Interviewer: Which surface of the target does the binder cover?

Designer: The target is a DUF2835 domain-containing protein. The binder, a nanobody, covers a patch of helices, loops and strand residues that mixes aromatic, aliphatic and polar side chains.

Interviewer: The target sequence is: MTEKYYWFTLHISYADYQQNYYGKGYFNVVVRTDDGIRVSFPAGRLLPFVTGSGIHGRFRLTTDANDRFLRLEQVHAVSGHNHS

The starting nanobody is: QVQLVESGGGSVQAGGSLRLSCAASGYTSSLKFMGWFRQAPGKEREGVAALWVKFGTTYYADSVKGRFTVSLDNAKNTVYLQMNSLKPEDTALYYCAATSEYPDYPFEVEAYNYWGQGTQVTVSA

Predicted starting complex, target first:
Amino acid sequence: MTEKYYWFTLHISYADYQQNYYGKGYFNVVVRTDDGIRVSFPAGRLLPFVTGSGIHGRFRLTTDANDRFLRLEQVHAVSGHNHS
Amino acid sequence: QVQLVESGGGSVQAGGSLRLSCAASGYTSSLKFMGWFRQAPGKEREGVAALWVKFGTTYYADSVKGRFTVSLDNAKNTVYLQMNSLKPEDTALYYCAATSEYPDYPFEVEAYNYWGQGTQVTVSA
């Protein structure tokens, strides 16, 4: 079973998240990963990480081999990015 | 286990107002989202208004925005839907719904795991 990992950083204000992503219904978030590609997932997957200041930090998206969503985790440091 | 009981439905002429109530009981501290859905005859159930309990943030269907207000009284575990400027198109069976999960979007019906029995709202021209 092959899992794929995508790292990205977000800085989204509370108001922006509500007005432009989650509050717009069936809206996906599209993010640019550290590797420079774009990935997409349902906006509601960010709800566990929302605070009064919005969404701020680094994240790891885990998918299956076919890029289907498995989980989203907030991470502190990405040790695998020693070359960036 | 959570139980939801709606009240406040009825008949009103266009331009009128109604206030729906939904009393929640049981393990209500687990709830993350609460809201209102409606179903008119021959139509699919649709989202009307929802509330994110943690922040009190509200979400509205475009068709009701500016006319309806959802609110929560935490002391009574009761969610309200204030419906103003009612139109015949608002005629439907209104359901209170709640979930302990994070919906992918505010009106994801499949994410709401607790439902009331519904209260009828009828708006005559």
């Amino acid at each position: 079973m092959t899992e794929k990992y995508y790292w990205f950083t977000l800085h989204i204000s509370y108001a922006d998240y509500q007005q432009n992503y989650y509050g717009k219904g069936y809206f996906n978030v599209v993010v640019r990963t550290d590797d420079g590609i774009r990935v997409s997932f349902p906006a509601g997957r960010l709800l566990p990480f929302v605070t009064g200041s919005g969404i701020h930090g680094r994240f790891r998206l885990t998918t299956d081999a076919n890029d289907r969503f498995l989980r989203l985790e907030q991470v502190h440091a990405v040790s695998g990015h020693n070359h960036s | 286990q959570v139980q939801l009981v709606e009240s406040g439905g009825g008949s009103v002429q266009a331009g009128g107002s109604l206030r729906l109530s939904c009393a929640a009981s049981g393990y209500t501290s687990s709830l993350k989202f609460m809201g209102w859905f409606r179903q008119a005859p021959g139509k699919e159930r649709e989202g009307v208004a929802a509330l994110w309990v943690k922040f009190g943030t509200t979400y509205y269907a475009d068709s009701v925005k500016g006319r309806f207000t959802v609110s929560l009284d935490n002391a009574k575990n009761t969610v309200y839907l204030q419906m103003n400027s009612l139109k015949p198109e608002d005629t439907a069976l209104y359901y209170c719904a709640a979930t302990s999960e994070y919906p992918d979007y505010p009106f994801e019906v499949e994410a709401y795991n607790y439902w009331g029995q519904g209260t009828q709202v009828t708006v005559s021209a």

How should I read the results?

Designer: Structures and outcomes alike are computed, with no experiment behind them. Each step is compared with the reference, the best design so far. Numbering runs sequentially along each chain, without an antibody scheme.

Interviewer: Suppose I claim that the nanobody binds better with Pro103Tyr and Asp104Gln in CDR3. Do you agree?

Designer: I disagree; it is predicted to bind far worse. In the reference, Pro103 makes a backbone hydrogen bond to target Tyr22. Asp104 rests against target Pro42, bonds backbone to backbone with Gly44 and forms a salt bridge with Arg45. The variant gives up both a rigid ring and a charge, but it has no reliable pose to show which matters.

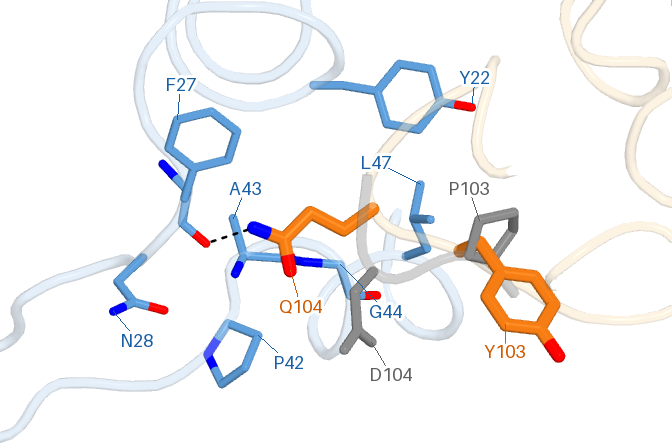
Pro103Tyr and Asp104Gln, with old side chains gray, new ones orange and target residues, including Tyr22, Pro42 and Gly44, blue. In every panel, a dashed line is a polar contact in that particular model; only those that persist from model to model count as bonds in the text.

Interviewer: How do Phe55Met in CDR2 and Tyr102Ile in CDR3 affect the favorability of binding?

Designer: It falls steeply in the prediction. Phe55 touches target Tyr14, Val50 and Thr51, whereas methionine reaches only Tyr14. Ile102 keeps the tyrosine's contacts with target Leu47 and Pro48. The lost packing suggests position 55, though either substitution could contribute.

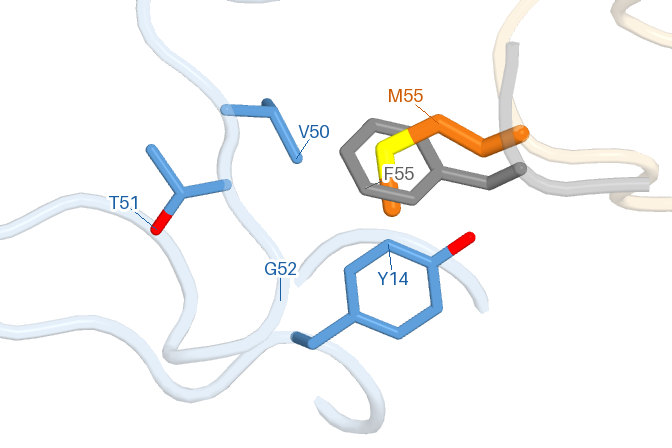
Phe55Met beside target Tyr14, Val50 and Thr51.

Interviewer: Should I worry about Tyr59Asn in CDR2 with Tyr105Pro in CDR3?

Designer: Yes, binding is predicted to worsen greatly. Tyr59 hydrogen bonds to target Gln18 and lies against it, Tyr22 and Gly23, while Tyr105 covers target Gly25 and Tyr26. With both tyrosines gone, the nanobody cannot be placed with confidence.

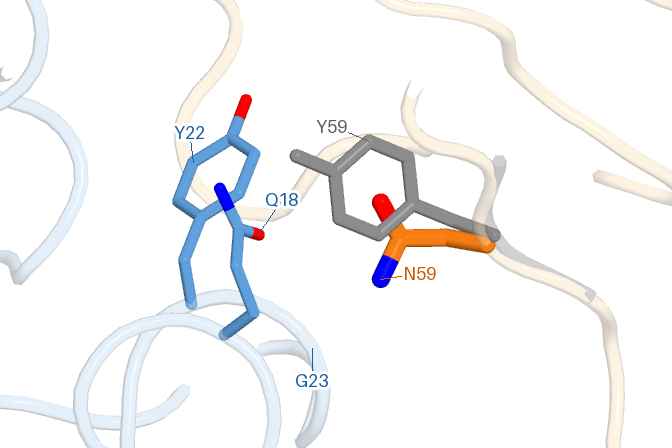
Tyr59Asn, laid onto the reference pose, near target Gln18, Tyr22 and Gly23.

Interviewer: Should I expect Asp104Glu and Pro106Ile in CDR3 to boost binding?

Designer: Yes, a boost is predicted, and this variant becomes the reference. Glu104 keeps the aspartate's contacts and adds packing against target Arg45. Ile106 sits on target Tyr22, as the proline does. Between them, binder Tyr105 gains a hydrogen bond to target Asn28 and contact with Pro42. The loop may settle more closely, but this step cannot credit either substitution alone.

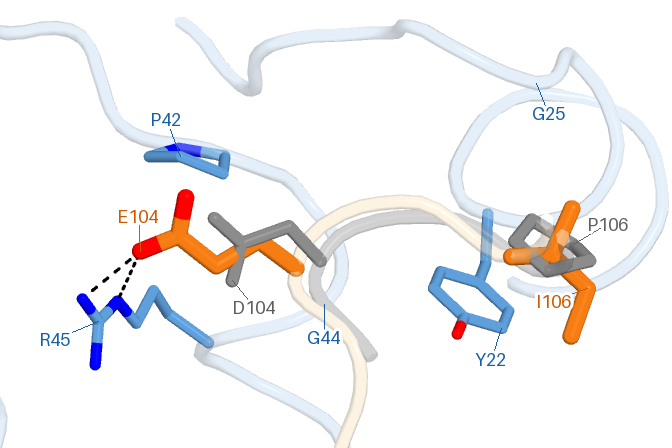
Asp104Glu and Pro106Ile with target Tyr22, Pro42 and Arg45.

Interviewer: Is Pro103Tyr by itself bad news for binding?

Designer: Yes, very bad news in the prediction. The backbone hydrogen bond to target Tyr22 can no longer be assessed, since no dependable pose emerges. Proline restricts the backbone, so it may hold CDR3 in shape, or tyrosine may simply be too bulky here.

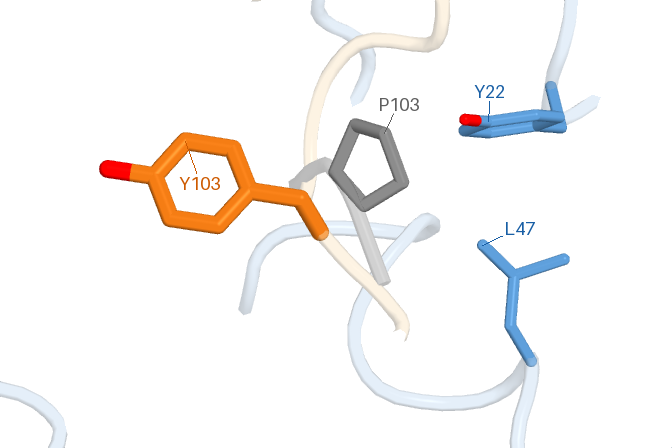
Pro103Tyr near target Tyr22 and Leu47.

Interviewer: My claim is that Phe33Trp in CDR1 with Tyr102Ser makes a better binder. Agree or disagree?

Designer: Disagree; modelled binding is much poorer, with no trustworthy placement. In the reference, Phe33 spans target Tyr22 and Leu47, and Tyr102 covers target Leu47 and Pro48. Enlarging one ring while removing the other plausibly spoils the fit around that leucine.

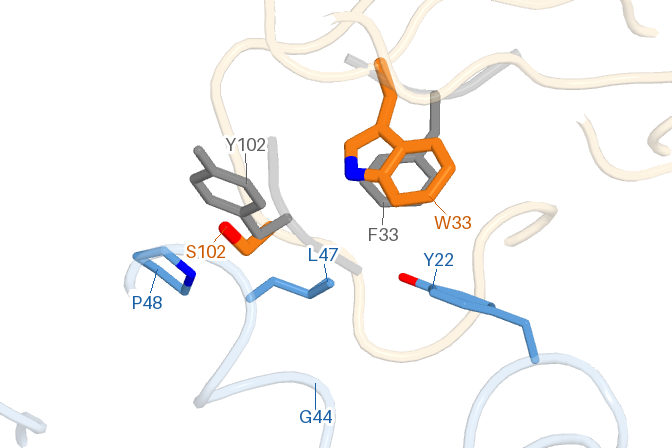
Phe33Trp and Tyr102Ser with target Tyr22, Leu47 and Pro48.

Interviewer: What happens to the favorability of binding with Phe55Val and Tyr105Gly?

Designer: The computed favorability drops sharply, and the pose is uncertain. The reference's Tyr105 lies across target Gly25, Tyr26, Phe27 and Pro42 and bonds to Asn28. Glycine has no side chain to do that, and valine has less reach than binder Phe55. Their separate costs are unknown.

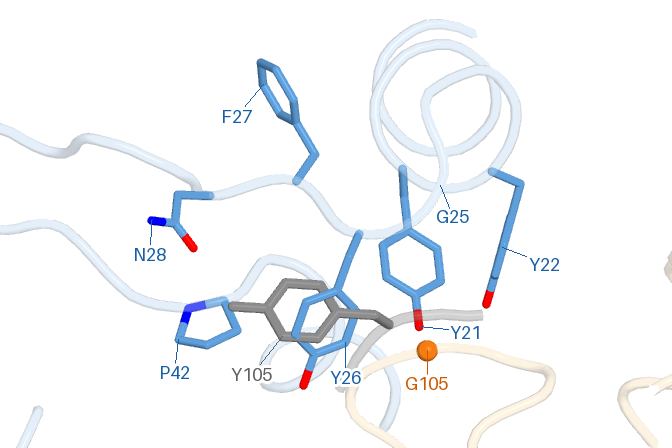
Tyr105Gly beside target Gly25, Tyr26, Phe27, Asn28 and Pro42.

Interviewer: Is there reason to worry about Tyr105Ile alone?

Designer: Yes, expected binding is far weaker. Isoleucine still touches target Gly25 and Tyr26 but loses Phe27, Pro42 and the Asn28 hydrogen bond. Binder Glu104 also loses its backbone bond to target Gly44. Hydrophobicity seems insufficient without tyrosine's length and polar tip.

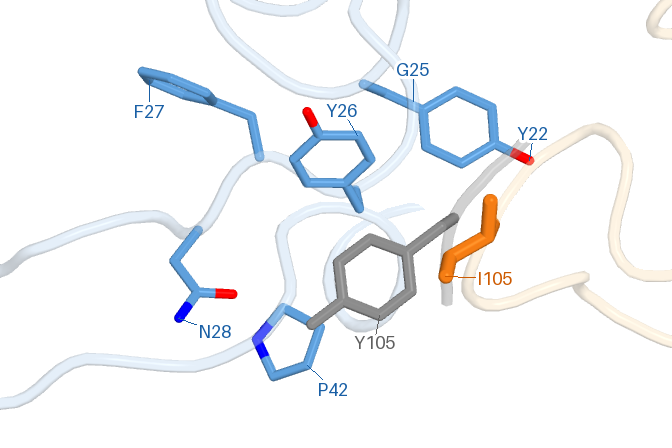
Tyr105Ile with target Tyr26, Phe27, Asn28 and Pro42.

Interviewer: Is Trp52Phe in CDR2 likely to strengthen binding?

Designer: No, expect a large decline. Trp52 reaches target Leu47 and Val50, while the smaller ring reaches only Leu47. Binder Phe55 picks up a contact with target Gly52, which apparently does not compensate.

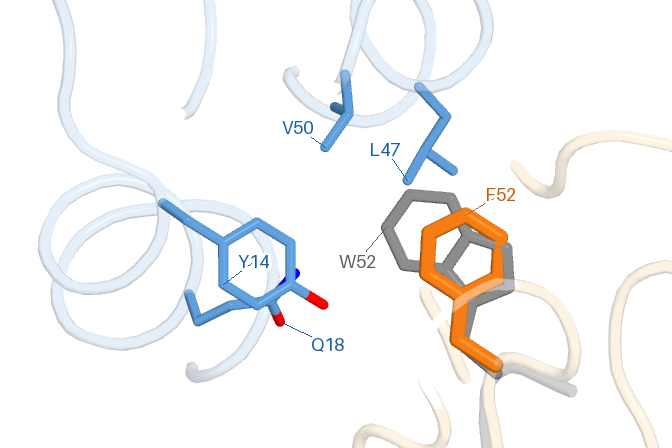
Trp52Phe near target Leu47 and Val50.

Interviewer: And is Trp52His bad news?

Designer: Yes, predicted binding suffers badly, and no convincing pose remains. Histidine is smaller and more polar than tryptophan. Taken with the phenylalanine result, this suggests that target Leu47 and Val50 need a broad nonpolar face.

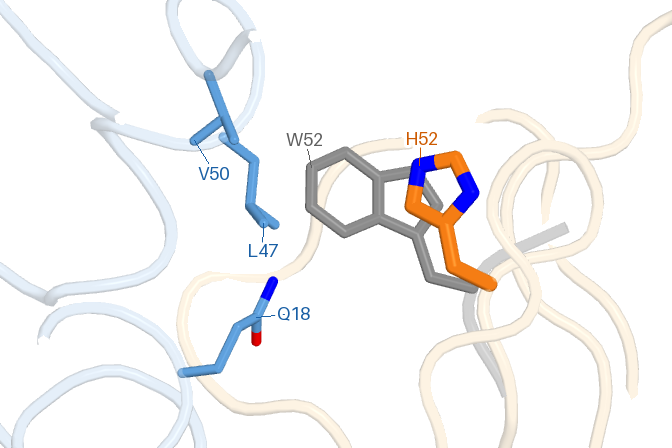
Trp52His, laid onto the reference pose, near target Gln18, Leu47 and Val50.

Interviewer: Would you agree that Tyr59Leu beats the reference?

Designer: No, it is predicted to fall far short. Leucine keeps contact with target Tyr22 but loses Gly23, along with both the packing and the hydrogen bond at Gln18. Binder Tyr105 also loses its hold on target Asn28 and Pro42, so the tyrosine at position 59 may help seat the nanobody as a whole.

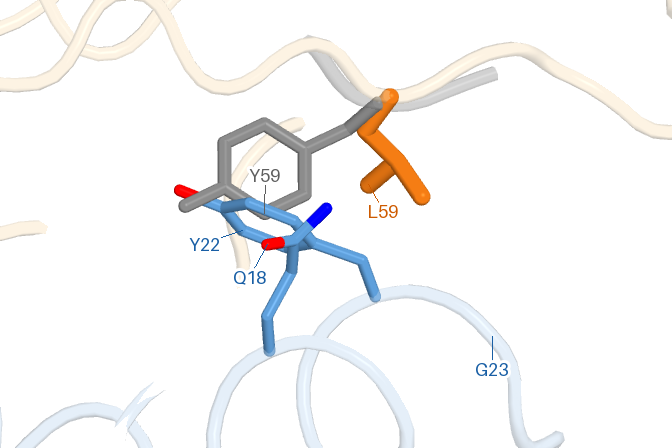
Tyr59Leu near target Gln18, Tyr22 and Gly23.

Interviewer: How does the favorability of binding respond to Glu108Asp in CDR3?

Designer: It is predicted to stay about the same, so the reference stands. Either acid only grazes target Tyr26, which probably explains why shortening the side chain matters so little.

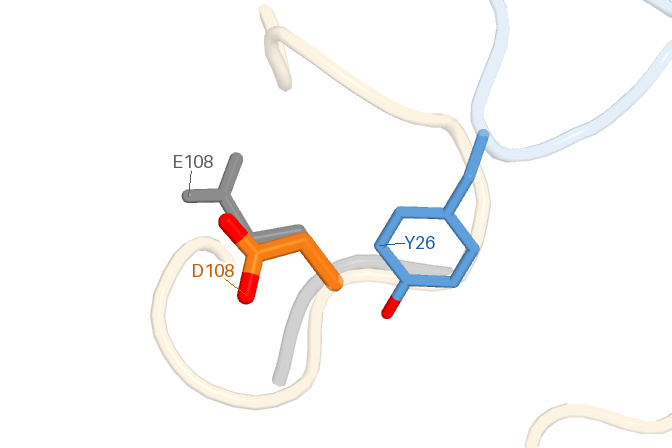
Glu108Asp beside target Tyr26.

Interviewer: Should I be concerned that Glu104Asp, which restores the starting residue, might wreck binding?

Designer: No, it is expected to enhance it, and this becomes the reference, with Ile106 retained. Aspartate keeps the contact with target Pro42, the backbone bond to Gly44 and the salt bridge to Arg45, losing only the extra packing on that arginine. The contacts do not explain the gain, though a shorter side chain may have less freedom to lose on binding.

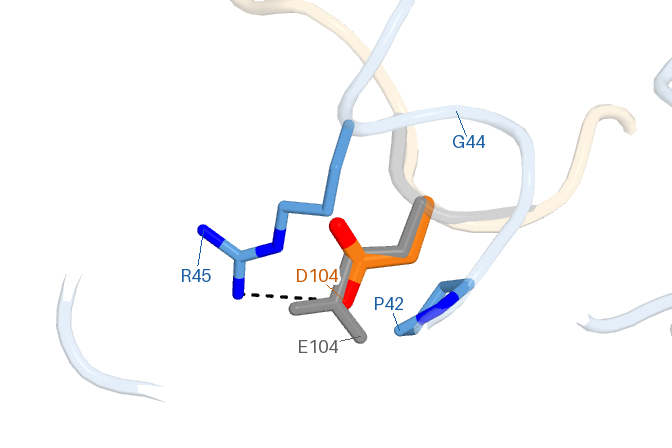
Glu104Asp with target Pro42, Gly44 and Arg45.

Interviewer: Can I expect a boost from Thr57Ile in CDR2 together with Ile106Leu?

Designer: No, expect a steep decline. Thr57 hydrogen bonds to target Tyr14 and leans on Gln18, whereas isoleucine, lacking a hydroxyl, only rests against Tyr14. Leu106 stays on target Tyr22 and adds a backbone bond with Gly25, but binder Tyr105 loses its contact with that glycine. The missing bond to Tyr14 is a plausible cause, though neither substitution is tested alone.

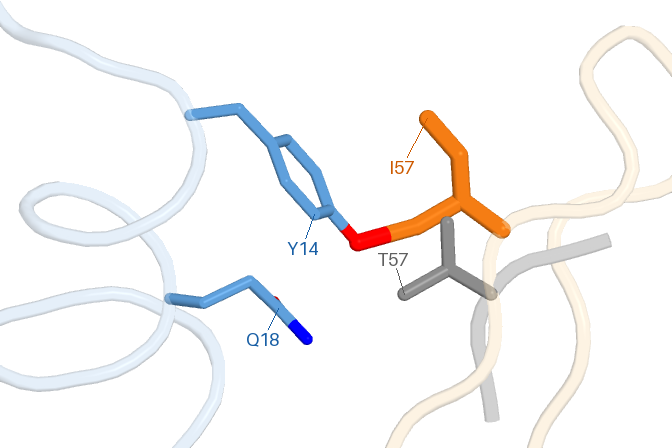
Thr57Ile beside target Tyr14 and Gln18.

Interviewer: Are Tyr105Trp and Ile106Asp bad news for binding?

Designer: Yes, computed binding is much worse. Tryptophan covers target Gly25 and Tyr26 but misses Phe27, Pro42 and the bond to Asn28. Aspartate trades packing on target Tyr22 for Gly23. Both new residues make backbone hydrogen bonds to Tyr22, and binder Lys54 gains a bond to the backbone of target Val50. These additions apparently cannot make up for the lost contacts.

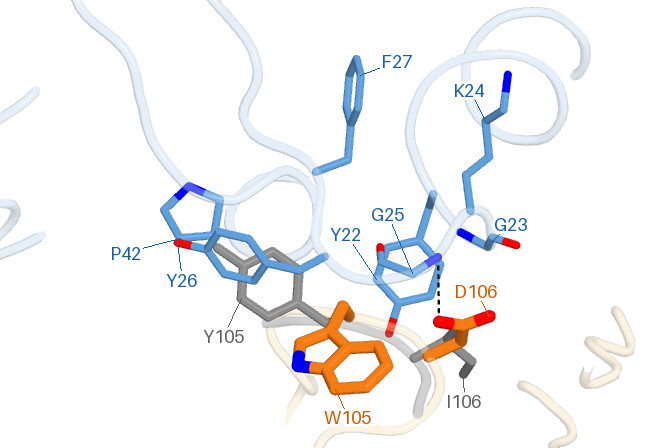
Tyr105Trp and Ile106Asp with target Tyr22, Gly23, Gly25 and Tyr26.

Interviewer: I propose that the Phe33Val variant is a better binder than the reference. Do you agree?

Designer: I disagree; it is modelled as far weaker and has no credible pose. Valine is probably too short to bridge target Tyr22 and Leu47 as phenylalanine does. The earlier variant with tryptophan here also fares badly, but it changes position 102 too, so the effect of a larger ring remains open.

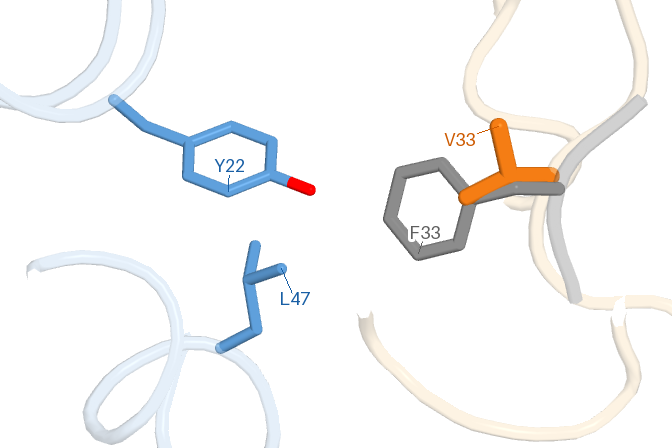
Phe33Val near target Tyr22 and Leu47.

Interviewer: What does Thr57Asn do to the favorability of binding?

Designer: It is about unchanged in the prediction, and the reference keeps threonine. Asparagine preserves the hydrogen bond to target Tyr14 and the contact with Gln18, and adds packing against Tyr14. Set beside the isoleucine variant, this suggests that a small side chain able to hydrogen bond is what suits the position.

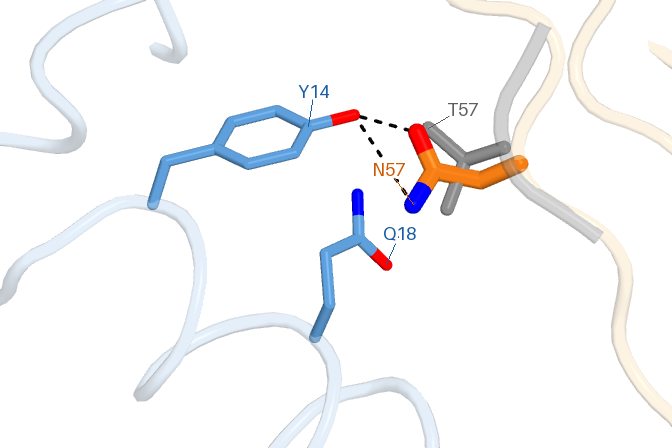
Thr57Asn beside target Tyr14 and Gln18.

Interviewer: Which design comes out best overall?

Designer: The one with Asp104 restored and Ile106 kept: QVQLVESGGGSVQAGGSLRLSCAASGYTSSLKFMGWFRQAPGKEREGVAALWVKFGTTYYADSVKGRFTVSLDNAKNTVYLQMNSLKPEDTALYYCAATSEYPDYIFEVEAYNYWGQGTQVTVSA

It differs from the start only by Pro106Ile, yet it is predicted to bind far better, with a confidently modelled interface. That comparison isolates the substitution. Both proline and isoleucine touch target Tyr22, so the benefit may come through neighboring binder Tyr105, which now also reaches target Phe27, Pro42 and Asn28.

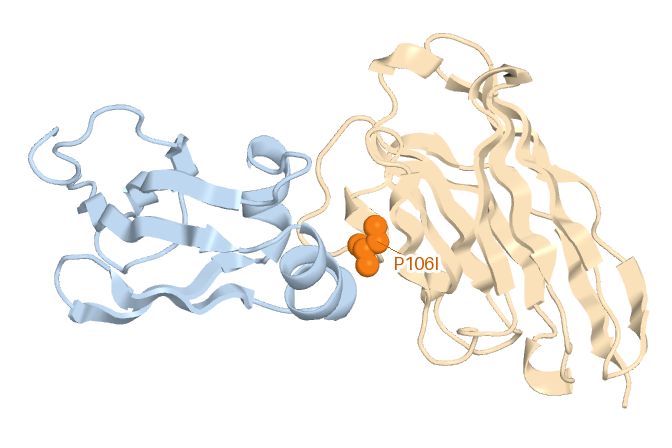
The whole final complex, with the target pale blue, the binder pale orange and the side chain from Pro106Ile as orange spheres.

Interviewer: So what does this target want from a binder?

Designer: The predictions favor aromatic cover for its nonpolar surface: binder Phe33 across target Tyr22 and Leu47, binder Trp52 on target Leu47 and Val50, and probably binder Phe55 and Tyr102, which are changed only in pairs. They favor tyrosine at binder positions 59 and 105, where it both packs and hydrogen bonds, to target Gln18 and Asn28 respectively.

Elsewhere on the binder, they favor proline at 103, isoleucine at 106 and an acid at 104 facing target Arg45, with aspartate ahead of glutamate. Position 57 accepts threonine or asparagine, and 108 takes either acid. They argue against shrinking the aromatic side chains, putting a bulky ring at 103, or giving up close packing for extra backbone hydrogen bonds.